# Substitutions in a minibinder against a Brassicaceae 2S albumin superfamily protein

The target was a bifunctional inhibitor/lipid-transfer protein/seed storage 2S albumin superfamily protein from Brassicaceae.

Target sequence: MKEQIFCQFLVVMMLLSSSQIQGERCNDSGIEVLRGCPDSIDKELPTPPRPSQGCCTLVRIIGMECVCEVINKEIEAAIDMQKLVNVAAACGRPLAPGSQCGSYLVPGGMIRH

Starting binder sequence: QSLAGLTPGERRRELRRQLQLEVNQLAFLPEMLSRHPSPRNARKKEGLYRRIYDKLLQIDPARAEEFAAYARRAEAADAA

Co-folded model of the target and the binder:
Amino acid sequence: MKEQIFCQFLVVMMLLSSSQIQGERCNDSGIEVLRGCPDSIDKELPTPPRPSQGCCTLVRIIGMECVCEVINKEIEAAIDMQKLVNVAAACGRPLAPGSQCGSYLVPGGMIRH
Amino acid sequence: QSLAGLTPGERRRELRRQLQLEVNQLAFLPEMLSRHPSPRNARKKEGLYRRIYDKLLQIDPARAEEFAAYARRAEAADAA
């Protein structure tokens, strides 16, 4: 079990090294939040659990800007984007109403002026 | 495709950036889809491998073939 995960990481490291990919500010670290919060963002669980302490630690350290950078149509199809918004808020890093994360528009209360 | 209108150097850099994101998804997306097995989720996993292969083929055909061998092993493990 751990051996297959390790082999998968080796393949990723070889592909990244061979592709000579330059580091970016977030460096795709948002993937680690998605991996660390799986039950709380799972599209098919009807009642998502509260985000774990480990999940919230990743959200707070990595930040939602880096999470939203890794969101694309494939990830939006695999997770529940509203649950991700709820996780961000529960972990103290709320996404602003009306902002976008990937192609998902964060539902917002209207600010009346 | 978002690659339209780019110089050859810009196109290669953007293709590598998109490839990096999809390769990094290997650490997450196959596992998430496997939590809820279905023909639909099997097709989504295959789609990820296909997109990575197609992009690698444009950049580094030798690496594309190494990835194709990896993808065949991963699919064989799912079928068992």

All structures and binding outcomes described here were predicted by computation, and none was measured.

## Arg40Glu

The first mutant reversed the charge of Arg40, in helix 2 of the starting binder, which could not be placed reliably on the target. Predicted affinity increased, and the mutant became the current lead. Glu40 made no persistent contact with the target, so any benefit was probably indirect.

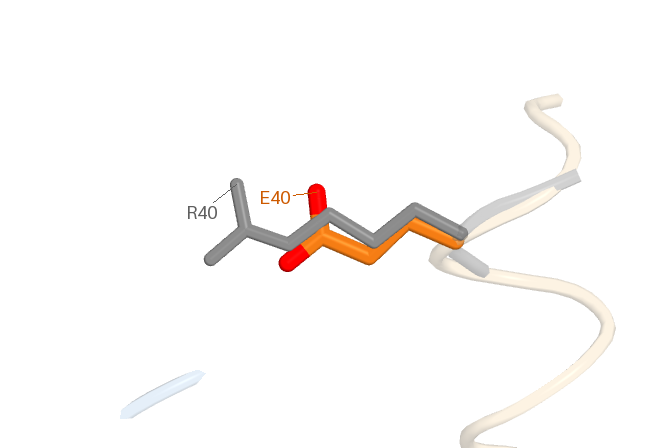
Arg40Glu, with the old side chain in gray and the new in orange; target residues, blue elsewhere, are too distant to appear. Dashes in these pictures mark polar contacts in a single prediction; a bond that most other predictions lack is treated as absent in the text.

## His36Tyr

Tyrosine replaced His36, a binder loop residue that hydrogen-bonded to target Asp42 and lay against Asp42 and Glu44. Predicted binding was reduced, and histidine was retained. Tyr36 preserved these interactions, and binder Asn24 gained a hydrogen bond to target Asp28, but binder Met32 lost contact with target Ile41 and Ile79. The larger ring may have disturbed this neighboring hydrophobic packing.

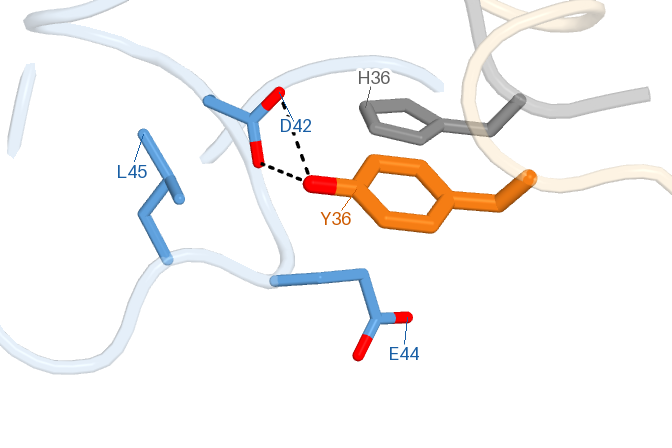
His36Tyr beside target Asp42, Glu44 and Leu45.

## Leu33Lys

Leu33, in binder helix 1, only grazed target Ala78 and was changed to lysine. Predicted affinity decreased sharply, and the substitution was dropped. The mutant had no well-defined binding position. So marginal a contact hardly explained the loss, suggesting that leucine supported the binder's own structure.

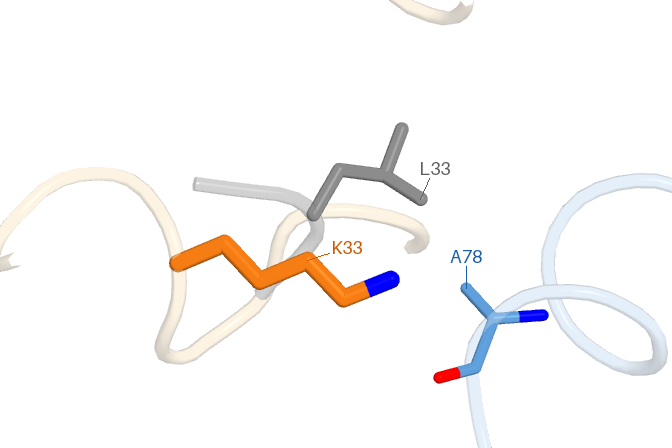
Leu33Lys overlaid on the earlier design's pose, with target Ala78.

## Asn24Gln

Asn24 in binder helix 1, which rested against target Asn27, was lengthened to glutamine. Predicted binding was improved, making Arg40Glu/Asn24Gln the current lead. Gln24 hydrogen-bonded to target Ser29, and binder Leu21 gained contact with target Val70. The extra methylene probably gave the amide the reach and flexibility to find a polar partner.

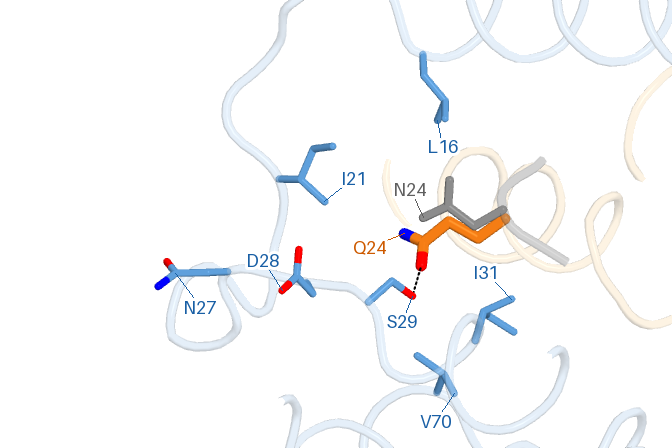
Asn24Gln among target Leu16, Ile21, Asn27, Asp28, Ser29, Ile31 and Val70.

## Ala27Leu

Leucine was introduced at Ala27, a helix 1 residue whose backbone hydrogen-bonded to target Arg35. A large increase in predicted affinity followed, and the substitution joined the current lead. The binder adopted a different pose, in which Leu27 only brushed target Arg35. Its direct contact did not explain the gain; the added bulk may instead have favored a better seating of the whole helix.

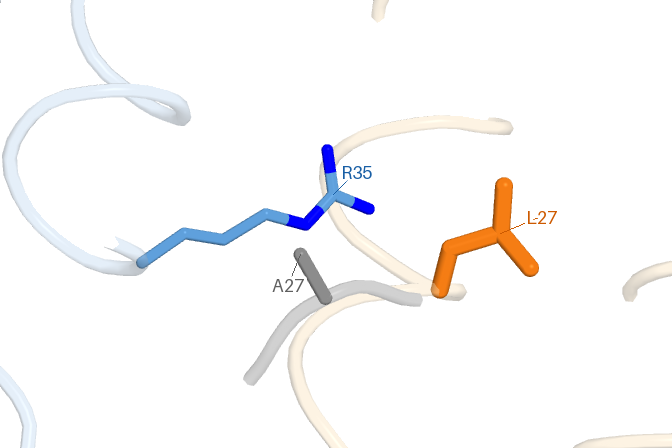
Ala27Leu near target Arg35, with the old binder superimposed on the new pose.

## Glu66Ala

Glu66, in binder helix 3, had no lasting target contact and was shortened to alanine. Predicted binding was essentially unchanged, so the current lead was kept. Ala66 likewise had no regular partner, although the pose shifted and binder Met32 reached target Ile79. The carboxylate apparently contributed little.

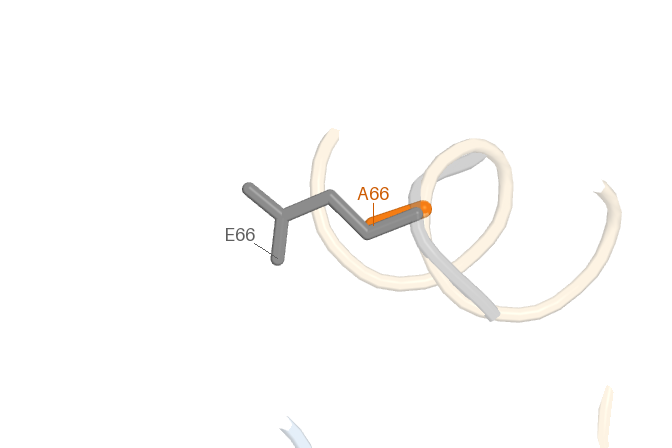
Glu66Ala, with the old binder superimposed on the new pose and no target residue near enough to draw.

## Ala62Gly

Glycine replaced Ala62, another helix 3 residue without a consistent target partner. Predicted affinity stayed about the same, and the substitution was not carried forward. Gly62 did not engage the target either. The binder moved and its Arg17 lost a hydrogen bond to target Asn27, which suggested that this bond was dispensable.

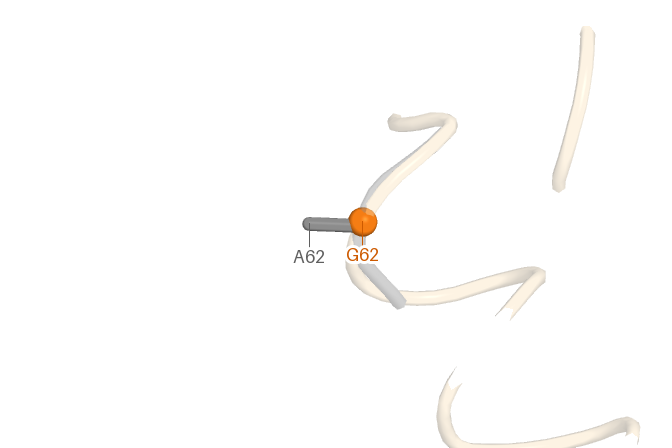
Ala62Gly, with no target residue close enough to be shown.

## Leu33Ala

Binder Leu33, which made no sustained target contact in the current lead, was trimmed to alanine. Predicted binding was greatly reduced, and leucine stayed. No reliable complex emerged. Because a small nonpolar residue and a long charged one were both poorly tolerated, leucine's hydrophobic bulk may have been needed to hold the end of helix 1 in place.

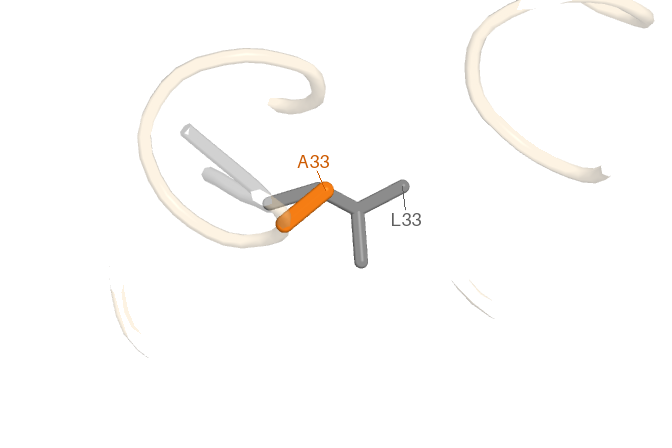
Leu33Ala overlaid on the earlier design's pose, with no target residue near enough to draw.

## Met32Glu

Met32 in binder helix 1 lay against target Asp42 and was exchanged for glutamate. The mutant showed a large decrease in predicted affinity and was set aside. Its position on the target could not be established. A likely cause was the introduction of a carboxylate beside the acidic Asp42, along with the loss of methionine's nonpolar surface.

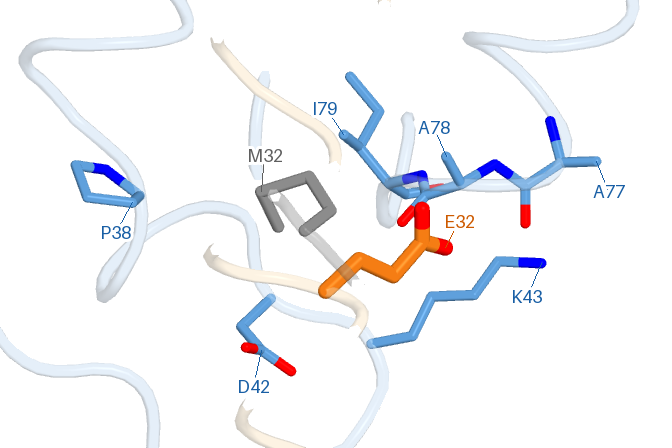
Met32Glu overlaid on the earlier design's pose, with target Pro38, Asp42, Lys43, Ala77, Ala78 and Ile79.

## Leu29Glu

Glutamate was placed at Leu29, a helix 1 residue in contact with target Glu74 and Ile75. Predicted affinity decreased, leaving the current lead in place. In a shifted pose, Glu29 met target Ala77 and Ala78 and sat near the like charge of Glu74. Binder Gln24, Gln25 and Leu26 gained contacts with target Asp28, Asn72 and Glu74, respectively, while binder Arg35 lost its packing against target Asp39. Losing the hydrophobic contact with target Ile75 probably outweighed the gains, and repulsion may have contributed.

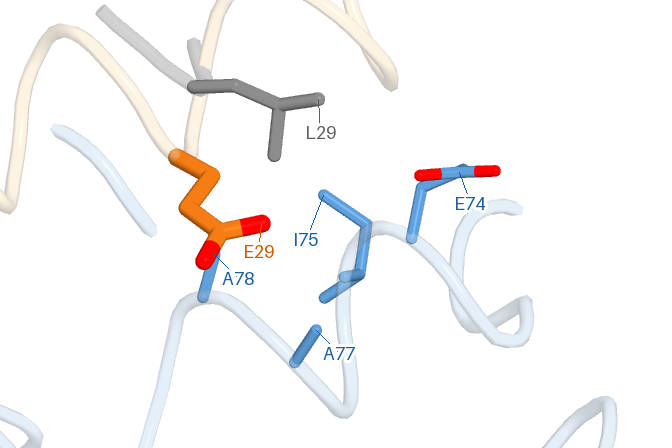
Leu29Glu beside target Glu74, Ile75, Ala77 and Ala78.

## Phe28Asn

Phe28, in binder helix 1, nestled against target Leu34, Arg35, Ile75 and Ile79 and was converted to asparagine. Predicted binding was severely reduced, and the mutant was discarded. It yielded no dependable pose. A small polar amide presumably could not cover this largely hydrophobic patch as the aromatic ring had.

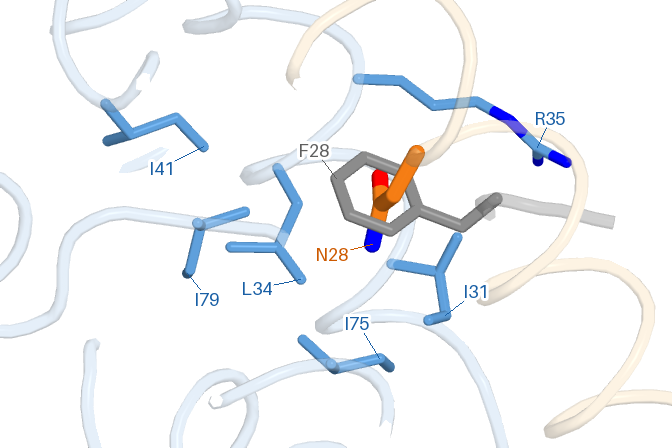
Phe28Asn overlaid on the earlier design's pose, with target Ile31, Leu34, Arg35, Ile41, Ile75 and Ile79.

## Gln24Trp

Tryptophan replaced binder Gln24, which in the current lead touched target Asp28 and hydrogen-bonded to target Arg35. Predicted affinity decreased, and glutamine was kept. Trp24 spread across target Val12, Met13, Leu16, Asn27 and Asp28 without reproducing that bond. As the binder shifted, its Gln20 and Leu21 gained contacts with target Asn27, but its Arg17 and Gln25 lost their hydrogen bonds to target Asn27 and the Val70 backbone, respectively. Broader packing apparently did not compensate for the disrupted polar interactions.

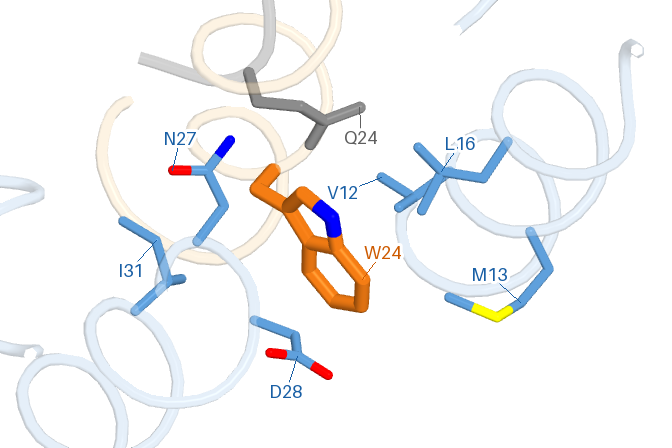
Gln24Trp among target Val12, Met13, Leu16, Asn27, Asp28 and Ile31, with the old binder superimposed on the new pose.

## Gln24His

The same glutamine, the partner of target Asp28 and Arg35, was changed to histidine. This brought a steep decrease in predicted affinity, and the current lead stood. In a displaced pose, His24 hydrogen-bonded to target Asp28 and also touched Leu16 and Ile31. Binder Gln20, Leu21 and Val23 gained contacts, but binder Leu29 left target Glu74. Both ring substitutions removed the hydrogen bonds to target Arg35 and the Val70 backbone, suggesting that a flexible amide suited this site better. The contacts did not clearly explain why histidine cost more.

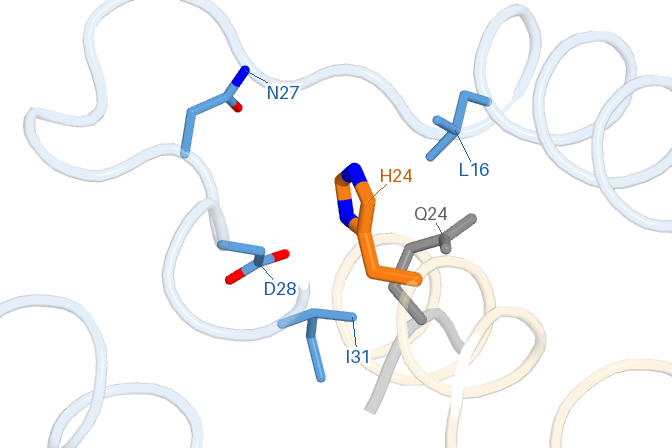
Gln24His near target Leu16, Asn27, Asp28 and Ile31, with the old binder superimposed on the new pose.

## Arg17His

Arg17 in binder helix 1, which lay against target Asn27 and hydrogen-bonded to it, was replaced by histidine. There was no appreciable change in predicted binding, and the substitution was not adopted. The pose shifted, and His17 made only glancing contact with target Arg25. As with Ala62Gly, the bond to target Asn27 appeared to matter little.

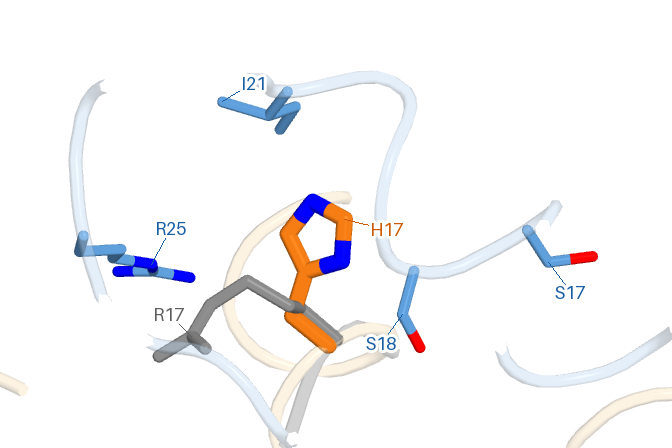
Arg17His near target Ser17, Ser18, Ile21 and Arg25, with the old binder superimposed on the new pose.

## Phe28Tyr

This mutant added a hydroxyl to binder Phe28, whose ring contacted target Leu34, Arg35, Ile75 and Ile79. Predicted affinity was similar to that of the current lead, which was retained. Tyr28 kept all of those partners and added target Ile31, while a shift in pose separated binder Met32 from target Asp42. Taken with Phe28Asn, this pointed to the large ring as the important feature, with the hydroxyl merely tolerated.

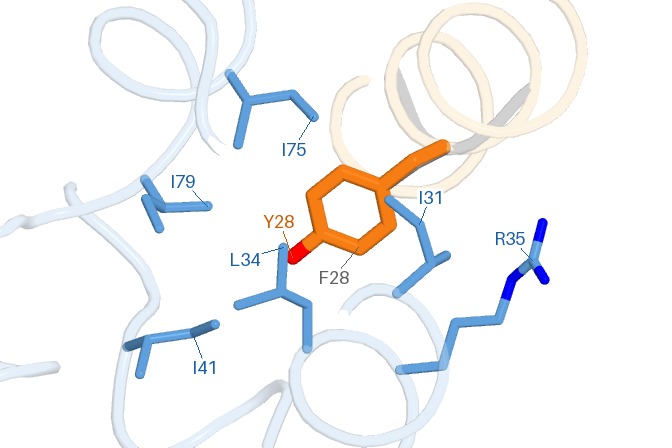
Phe28Tyr among target Ile31, Leu34, Arg35, Ile41, Ile75 and Ile79, with the old binder superimposed on the new pose.

## His36Leu

Leucine took the place of binder His36, the loop residue that hydrogen-bonded to target Asp42 and also touched Glu44. Predicted binding was strongly reduced, so histidine remained. Leu36 contacted only target Glu44, and the repositioned binder lost the interactions of its Met32 with target Asp42 and its Arg17 with target Asn27. A leucine side chain cannot donate a hydrogen bond to a carboxylate, which may explain why it cost more than tyrosine had in an earlier lead.

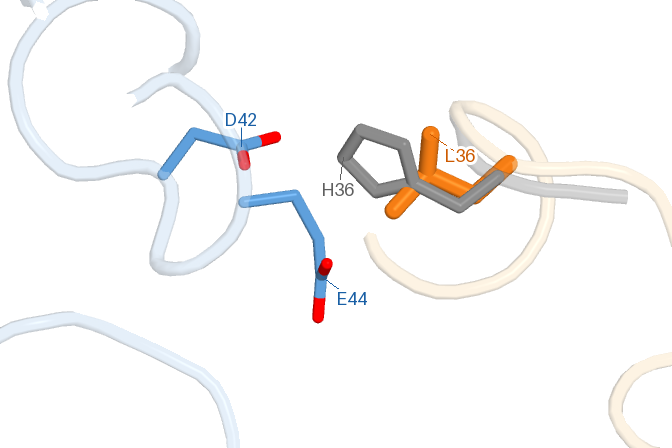
His36Leu beside target Asp42 and Glu44.

## Leu29Lys

Binder Leu29, seated against target Glu74 and Ile75, was changed to lysine. Predicted affinity decreased greatly, and the mutant was not kept. Lys29 settled against target Ala77 and Ala78 and formed no salt bridge with Glu74. In the altered pose, binder Gln25 and Leu26 gained contacts, but binder Arg17, Gln24 and Arg35 lost interactions with target Asn27, Asp28 and Asp39, respectively. Since either charge was unfavorable here, the likely requirement was nonpolar packing against target Ile75.

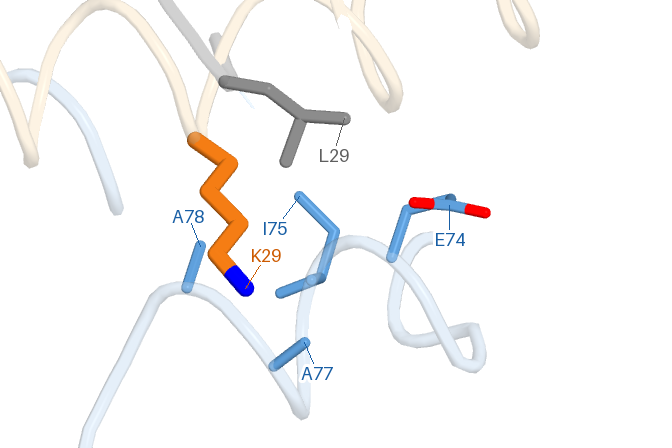
Leu29Lys beside target Glu74, Ile75, Ala77 and Ala78.

## Arg40Glu/Asn24Gln/Ala27Leu

The best design overall was Arg40Glu/Asn24Gln/Ala27Leu. Its predicted binding was greatly improved over the start, and its interface was modelled with confidence.

Final binder sequence: QSLAGLTPGERRRELRRQLQLEVQQLLFLPEMLSRHPSPENARKKEGLYRRIYDKLLQIDPARAEEFAAYARRAEAADAA

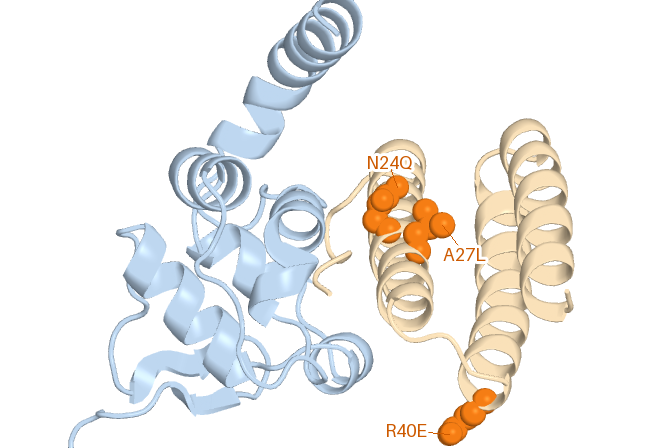
The final complex, with the target in pale blue, the binder in pale orange and the side chains that differ from the start as orange spheres.

The predictions favored a binder that presented a hydrophobic center on helix 1: an aromatic ring at position 28 against target Leu34, Arg35, Ile75 and Ile79, leucine at 29 against target Ile75, and methionine at 32. On either side they favored polar residues, with glutamine at 24 bonding to target Arg35 and histidine at 36 bonding to target Asp42. Modelled salt bridges also joined binder Glu31 to target Arg35, binder Arg35 to target Asp39 and Asp42, and binder Arg51 to target Glu74, although these binder residues were never substituted.

Leucine at binder positions 27 and 33 and glutamate at 40 were preferred despite little or no target contact, whereas the substitutions at 17, 62 and 66 made little difference. The predictions argued against a charge of either sign at 29, an acid at 32, a small polar residue at 28, rigid rings at 24, lysine or alanine at 33, and tyrosine or especially leucine at 36.